Researcher: The target is the ribosome-associated translation inhibitor RaiA from a Candidatus Moranbacteria bacterium, and the binder is a 72-residue minibinder.

Target: MNIEFYHKNITSLGDATRAYVEEKLEALEKQTDIRDASVDIAQNKDGMFVMHVTVRAASGTEYNAEETQESVNACVDIIQDELRTQIRRDREKTRDLKRRGGRSLKKKMTIDTNARF

Starting design: GPTPDEVEAAHLARLREVVAAGSPETRRQANQVALEFEDELLARFPDPAFHREIRRRTRAFYREQRALLEAQ

Computed backbone of the complex, before any changes:
Amino acid sequence: MNIEFYHKNITSLGDATRAYVEEKLEALEKQTDIRDASVDIAQNKDGMFVMHVTVRAASGTEYNAEETQESVNACVDIIQDELRTQIRRDREKTRDLKRRGGRSLKKKMTIDTNARF
Amino acid sequence: GPTPDEVEAAHLARLREVVAAGSPETRRQANQVALEFEDELLARFPDPAFHREIRRRTRAFYREQRALLEAQ
Repeated sequence: MNIEFYHKNITSLGDATRAYVEEKLEALEKQTDIRDASVDIAQNKDGMFVMHVTVRAASGTEYNAEETQESVNACVDIIQDELRTQIRRDREKTRDLKRRGGRSLKKKMTIDTNARF
Repeated sequence: GPTPDEVEAAHLARLREVVAAGSPETRRQANQVALEFEDELLARFPDPAFHREIRRRTRAFYREQRALLEAQ
């Protein structure tokens, strides 16, 4: 995937830190086809890093996450988990709709309101 | 090359110098030291097996940073 970095109010972002962020976001490709991502990083007045990531799937779906942490790499670890969850839930929703729309060999439980959470 | 403890000690020394200087930029400069610490650990110990230890050391570094800044 193509990853664009934008930073504001940061003196510099080291090469190994960039590579860490890229590796964590590239791992999302295991879950879905991703065209690109954008990473916005700023340091606020308290010195905390605010990271916002937008991931654009080949399907056209856009996933977003934002975190504020004491380190850049802490931000991306949390954001990666959040994006994984968003992608997984989106794929599970699509798979569940396809399964319900197609004939199911295991039509035991009705699709009912008790499973809504 | 230096051990993780030696890298940490060097960056803690830099952190203490930044806090002692007491400039209006102290918080930003201290966070830059912490960023450079994590970056150096990742550069020197690139095997993913070390990522958990690097994260643990970075968290401890930020806890020390907060303690130093609050004592100021």

How does the design sit?

Modeller: All structures and outcomes here are computed predictions, not measurements. Along binder helix 2, L35 rests on target F49, E38 hydrogen-bonds to target N73, D39 meets the start of a target helix at A16 and T17, and L42 touches target A16 and Y20. From helix 3, H51 also reaches Y20, Y62 lies against target E70 and S71, and R55 and R66 form salt bridges with target D77 and E70, respectively.

Researcher: What does R55D do in binder helix 3?

Modeller: It ranks lower than the start. Arginine pairs with target D77, hydrogen-bonds to Y20 and touches A74. The variant has no reliable pose, but aspartate would plausibly repel D77.

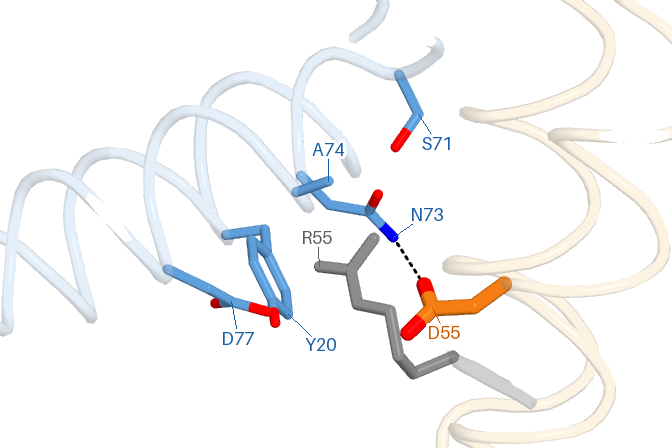
R55D near target Y20 and D77, with the old side chain gray, the new one orange and target residues blue. These views use one predicted model apiece and draw its polar contacts as dashes; the discussion ignores those that don't recur across predictions.

Researcher: And L35K, in helix 2?

Modeller: Predicted affinity decreases sharply. Leucine lies against target F49, and the lysine variant cannot be placed with confidence. Burying a charge against that ring is probably costly.

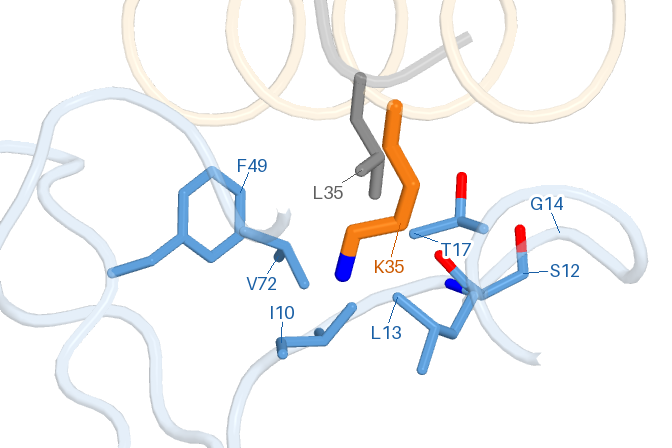
L35K laid onto the earlier pose, near target I10, L13 and F49.

Researcher: What about D39G, a turn further along?

Modeller: It scores far below the start. Aspartate hydrogen-bonds to target T17 and the backbone of A16 and T17, and such helix starts generally welcome a negative charge. Glycine cannot supply those bonds, which may explain why no dependable pose emerges.

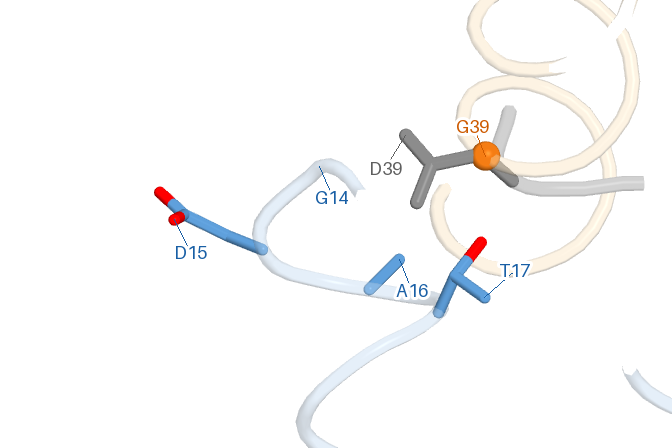
D39G beside target G14, D15, A16 and T17.

Researcher: How does the neighbouring replacement E38F fare?

Modeller: It is predicted to bind much worse. Phenylalanine cannot make glutamate's hydrogen bond to target N73, and its rigid ring may fit poorly, though the variant's placement is uncertain.

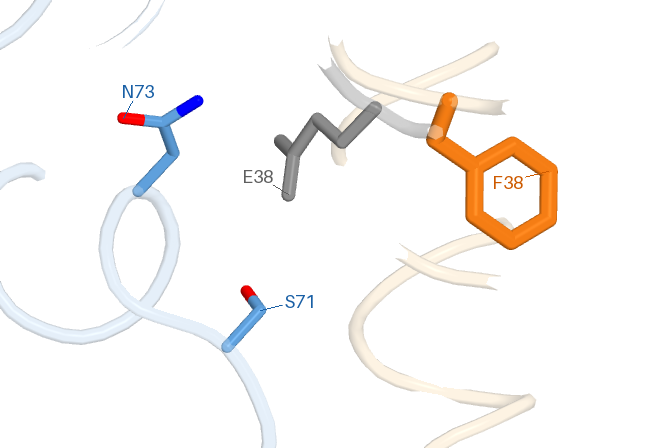
E38F laid onto the earlier pose, near target S71 and N73.

Researcher: What happens with Y62G, in helix 3?

Modeller: It ranks higher and becomes the current lead. Tyrosine's packing against target E70 and S71 disappears, along with its hydrogen bond to the E70 backbone. Elsewhere, binder R27 gains a hydrogen bond to the target K45 backbone, and binder N31 gains one to target Q43. Removing bulk may let the binder settle more favorably.

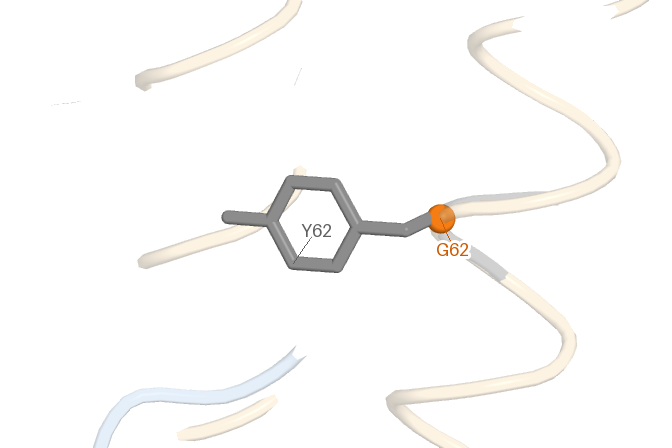
Y62G with the old binder laid onto the new pose and no target residue near enough to draw.

Researcher: With that carried forward, what does L42M do in helix 2?

Modeller: It scores below the current lead. Leucine covers target A16, T17 and Y20, whereas methionine keeps only Y20. The branched shape seems to fill this spot better.

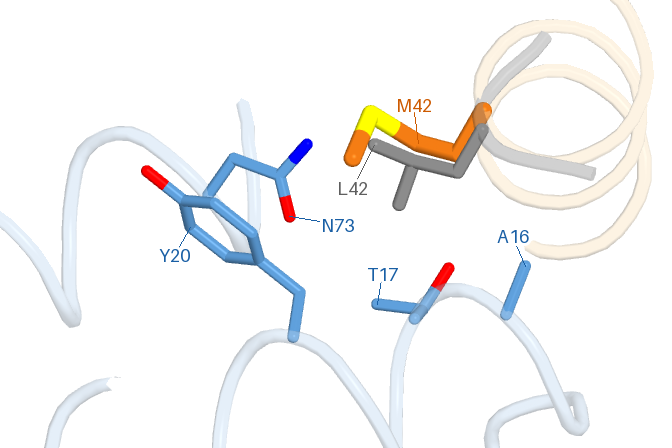
L42M near target A16, T17 and Y20.

Researcher: And A34K, on the same helix?

Modeller: Predicted affinity increases, making this the current lead. Alanine has no lasting contact, while lysine forms a salt bridge with target E70 and hydrogen-bonds to the backbone of target G47 and E70. Its reach and positive charge probably both help.

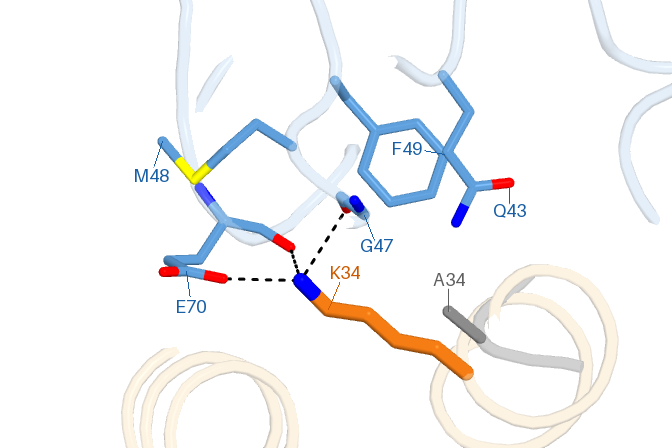
A34K near target G47, F49 and E70.

Researcher: What if that position changes again, with K34Y?

Modeller: The design ranks far lower. Tyrosine leans on target E70 and S71 but loses lysine's salt bridge and hydrogen bonds, and the binder shifts. Packing apparently cannot substitute for those polar contacts.

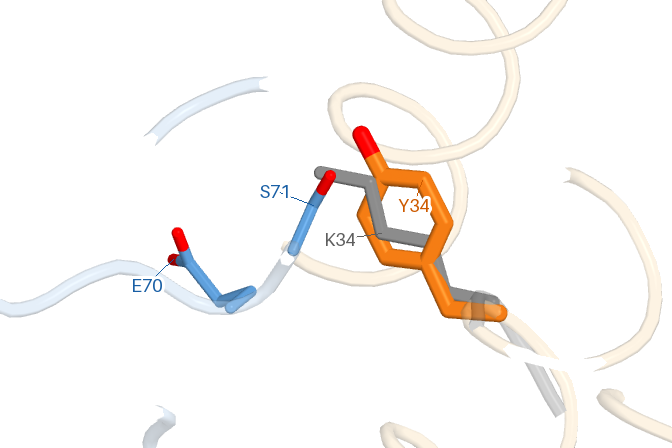
K34Y near target E70 and S71, with the old binder laid onto the new pose.

Researcher: How does R59K, in helix 3, compare?

Modeller: It ranks about level, so the current lead keeps arginine. Either side chain rests against target E70, suggesting that this contact needs nothing unique to arginine.

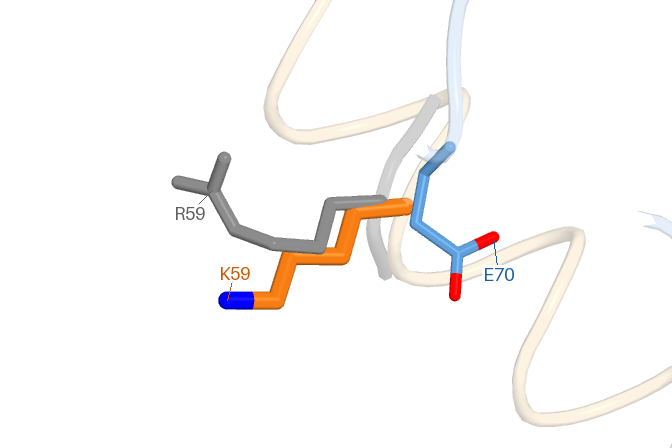
R59K beside target E70.

Researcher: What comes of D39L, in helix 2?

Modeller: It is predicted to destabilize the complex greatly, and no trustworthy pose results. Leucine cannot reproduce aspartate's hydrogen bonds to target A16 and T17. Together with the glycine step, this points to a need for polar chemistry here.

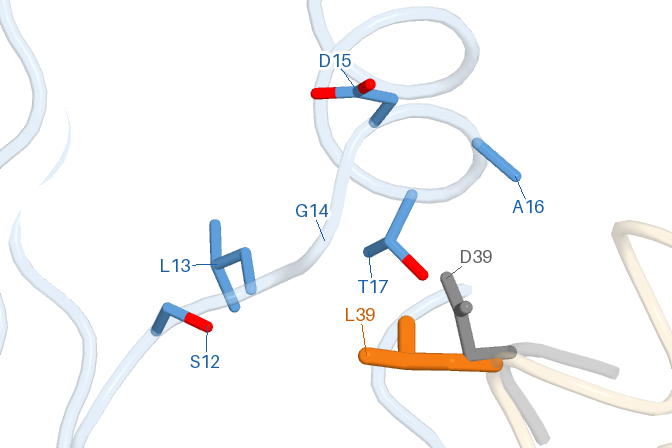
D39L near target G14, A16 and T17.

Researcher: And the charge reversal K34E?

Modeller: It scores far below the current lead. Glutamate contacts target Q43 and F49 instead of G47 and E70, and binder R66 also loses its salt bridge to E70. Repulsion from that target glutamate is a likely cause.

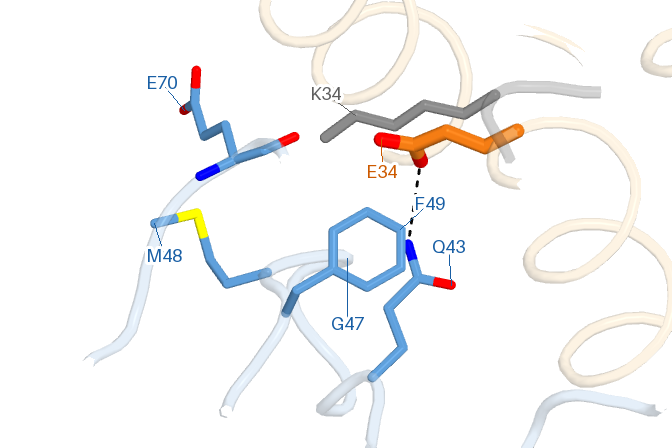
K34E among target Q43, G47, F49 and E70.

Researcher: What does R55K do in helix 3?

Modeller: Predicted affinity is essentially unchanged, and arginine stays. Lysine preserves the salt bridge to target D77 and the contact with A74. Given the aspartate result, positive charge appears to be what counts.

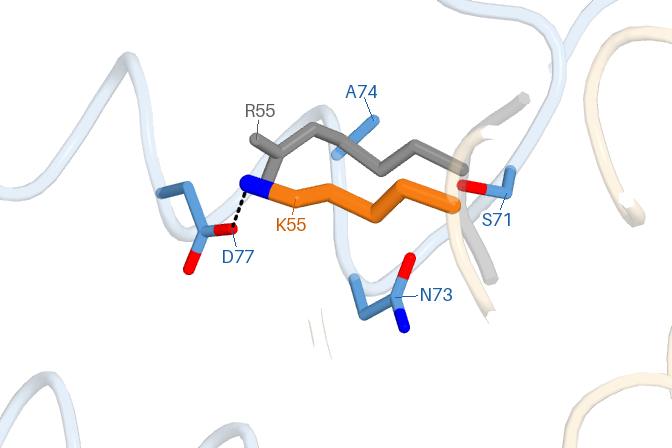
R55K near target N73, A74 and D77.

Researcher: Further along that helix, what about R66N?

Modeller: It is predicted to bind worse. Arginine links the backbone of target D46 with the side chain of target E70, while asparagine, probably too short, holds neither. Binder K34 loses its salt bridge to E70 too.

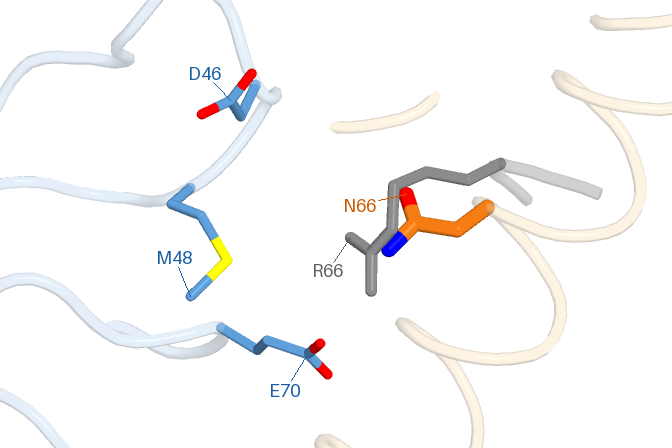
R66N near target D46, M48 and E70.

Researcher: And G62M, a turn earlier?

Modeller: That step ranks far lower. Glycine only grazes target E70, while methionine presses against target M48 and E70. Meanwhile, binder R27 and N31 lose hydrogen bonds to the target backbone. As with tyrosine, bulk here seems to cost contacts elsewhere.

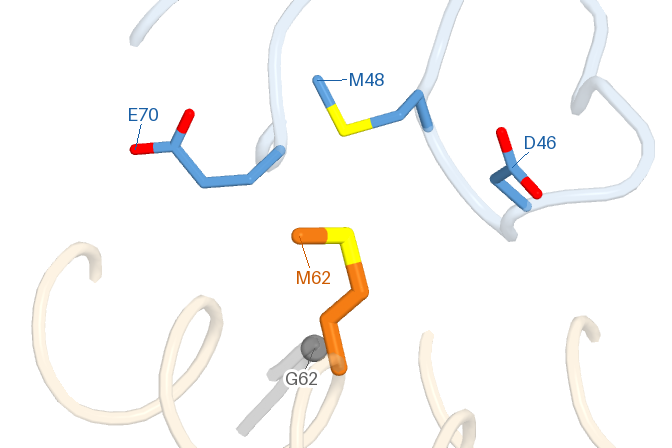
G62M near target D46, M48 and E70.

Researcher: How does E38M fare in helix 2?

Modeller: It is predicted to stabilize the complex and becomes the current lead. Glutamate's hydrogen bonds to the backbone of target V72 and N73 go, but methionine keeps the packing on S71 and V72 and adds target T17 and F49. A flexible nonpolar chain may fit where a rigid ring cannot, although the phenylalanine comparison comes from the starting design.

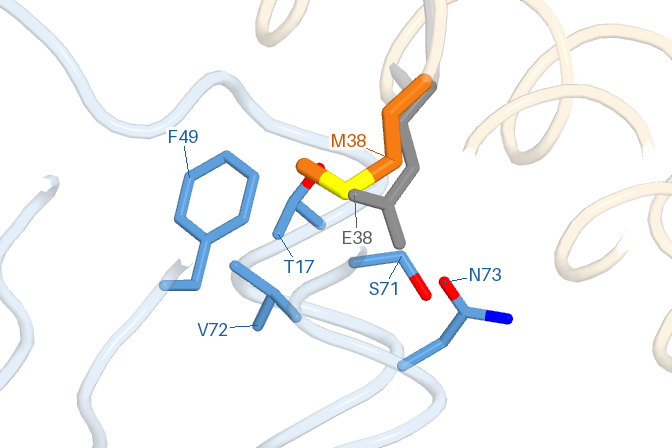
E38M among target T17, F49, S71 and V72.

Researcher: What about H51I, in helix 3?

Modeller: Predicted affinity decreases. Both residues touch target Y20. Binder L35 loses target L13, and binder L42 trades target N73 for A16, but the contacts offer no clear explanation.

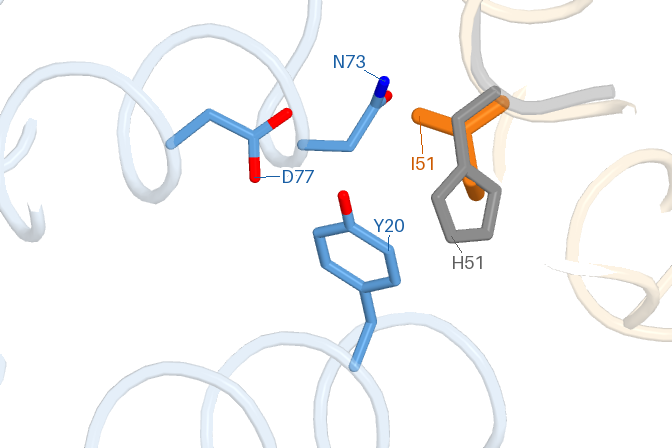
H51I near target Y20, N73 and D77.

Researcher: And L35I, in helix 2?

Modeller: It ranks lower. Isoleucine retains target I10, L13 and F49 and adds Q43, yet binder M38 loses target T17 and binder L42 loses target N73. Branching nearer the backbone may disturb the neighbours' fit.

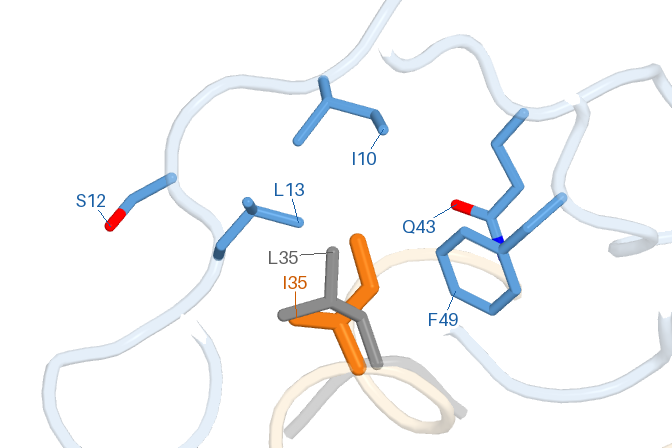
L35I near target I10, L13, Q43 and F49.

Researcher: Which design is best overall?

Modeller: The one carrying A34K/E38M/Y62G, which ranks far higher than the start and has a confidently predicted interface.

Final design: GPTPDEVEAAHLARLREVVAAGSPETRRQANQVKLEFMDELLARFPDPAFHREIRRRTRAFGREQRALLEAQ

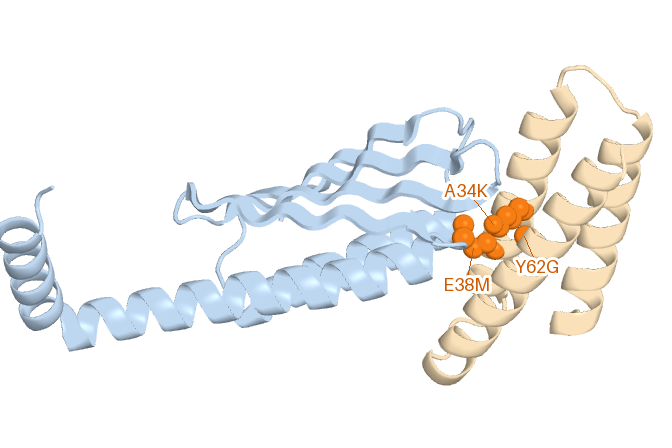
The final complex, with the target pale blue, the binder pale orange and side chains that differ from the start as orange spheres.

Researcher: So what does this target want from a binder?

Modeller: On binder helix 2, the predictions favor a nonpolar ridge: leucine at 35 against target I10, L13 and F49, methionine at 38 reaching target T17, F49 and V72, and leucine at 42 against target T17 and Y20. Beside it, they favor aspartate at 39 for hydrogen bonds to the start of the target helix, and histidine over isoleucine at 51.

Around that core, they favor long, positively charged side chains, with binder K34 and R66 facing target E70, and arginine or lysine at 55 facing target D77. Binder position 62 does best as glycine among the residues compared. The predictions argue against bulk at 62, negative charge at 34 or 55, lysine at 35, aromatic rings at 34 or 38, and giving up aspartate at 39. Shape matters along the ridge too, since even isoleucine at 35 or methionine at 42 lowers predicted affinity.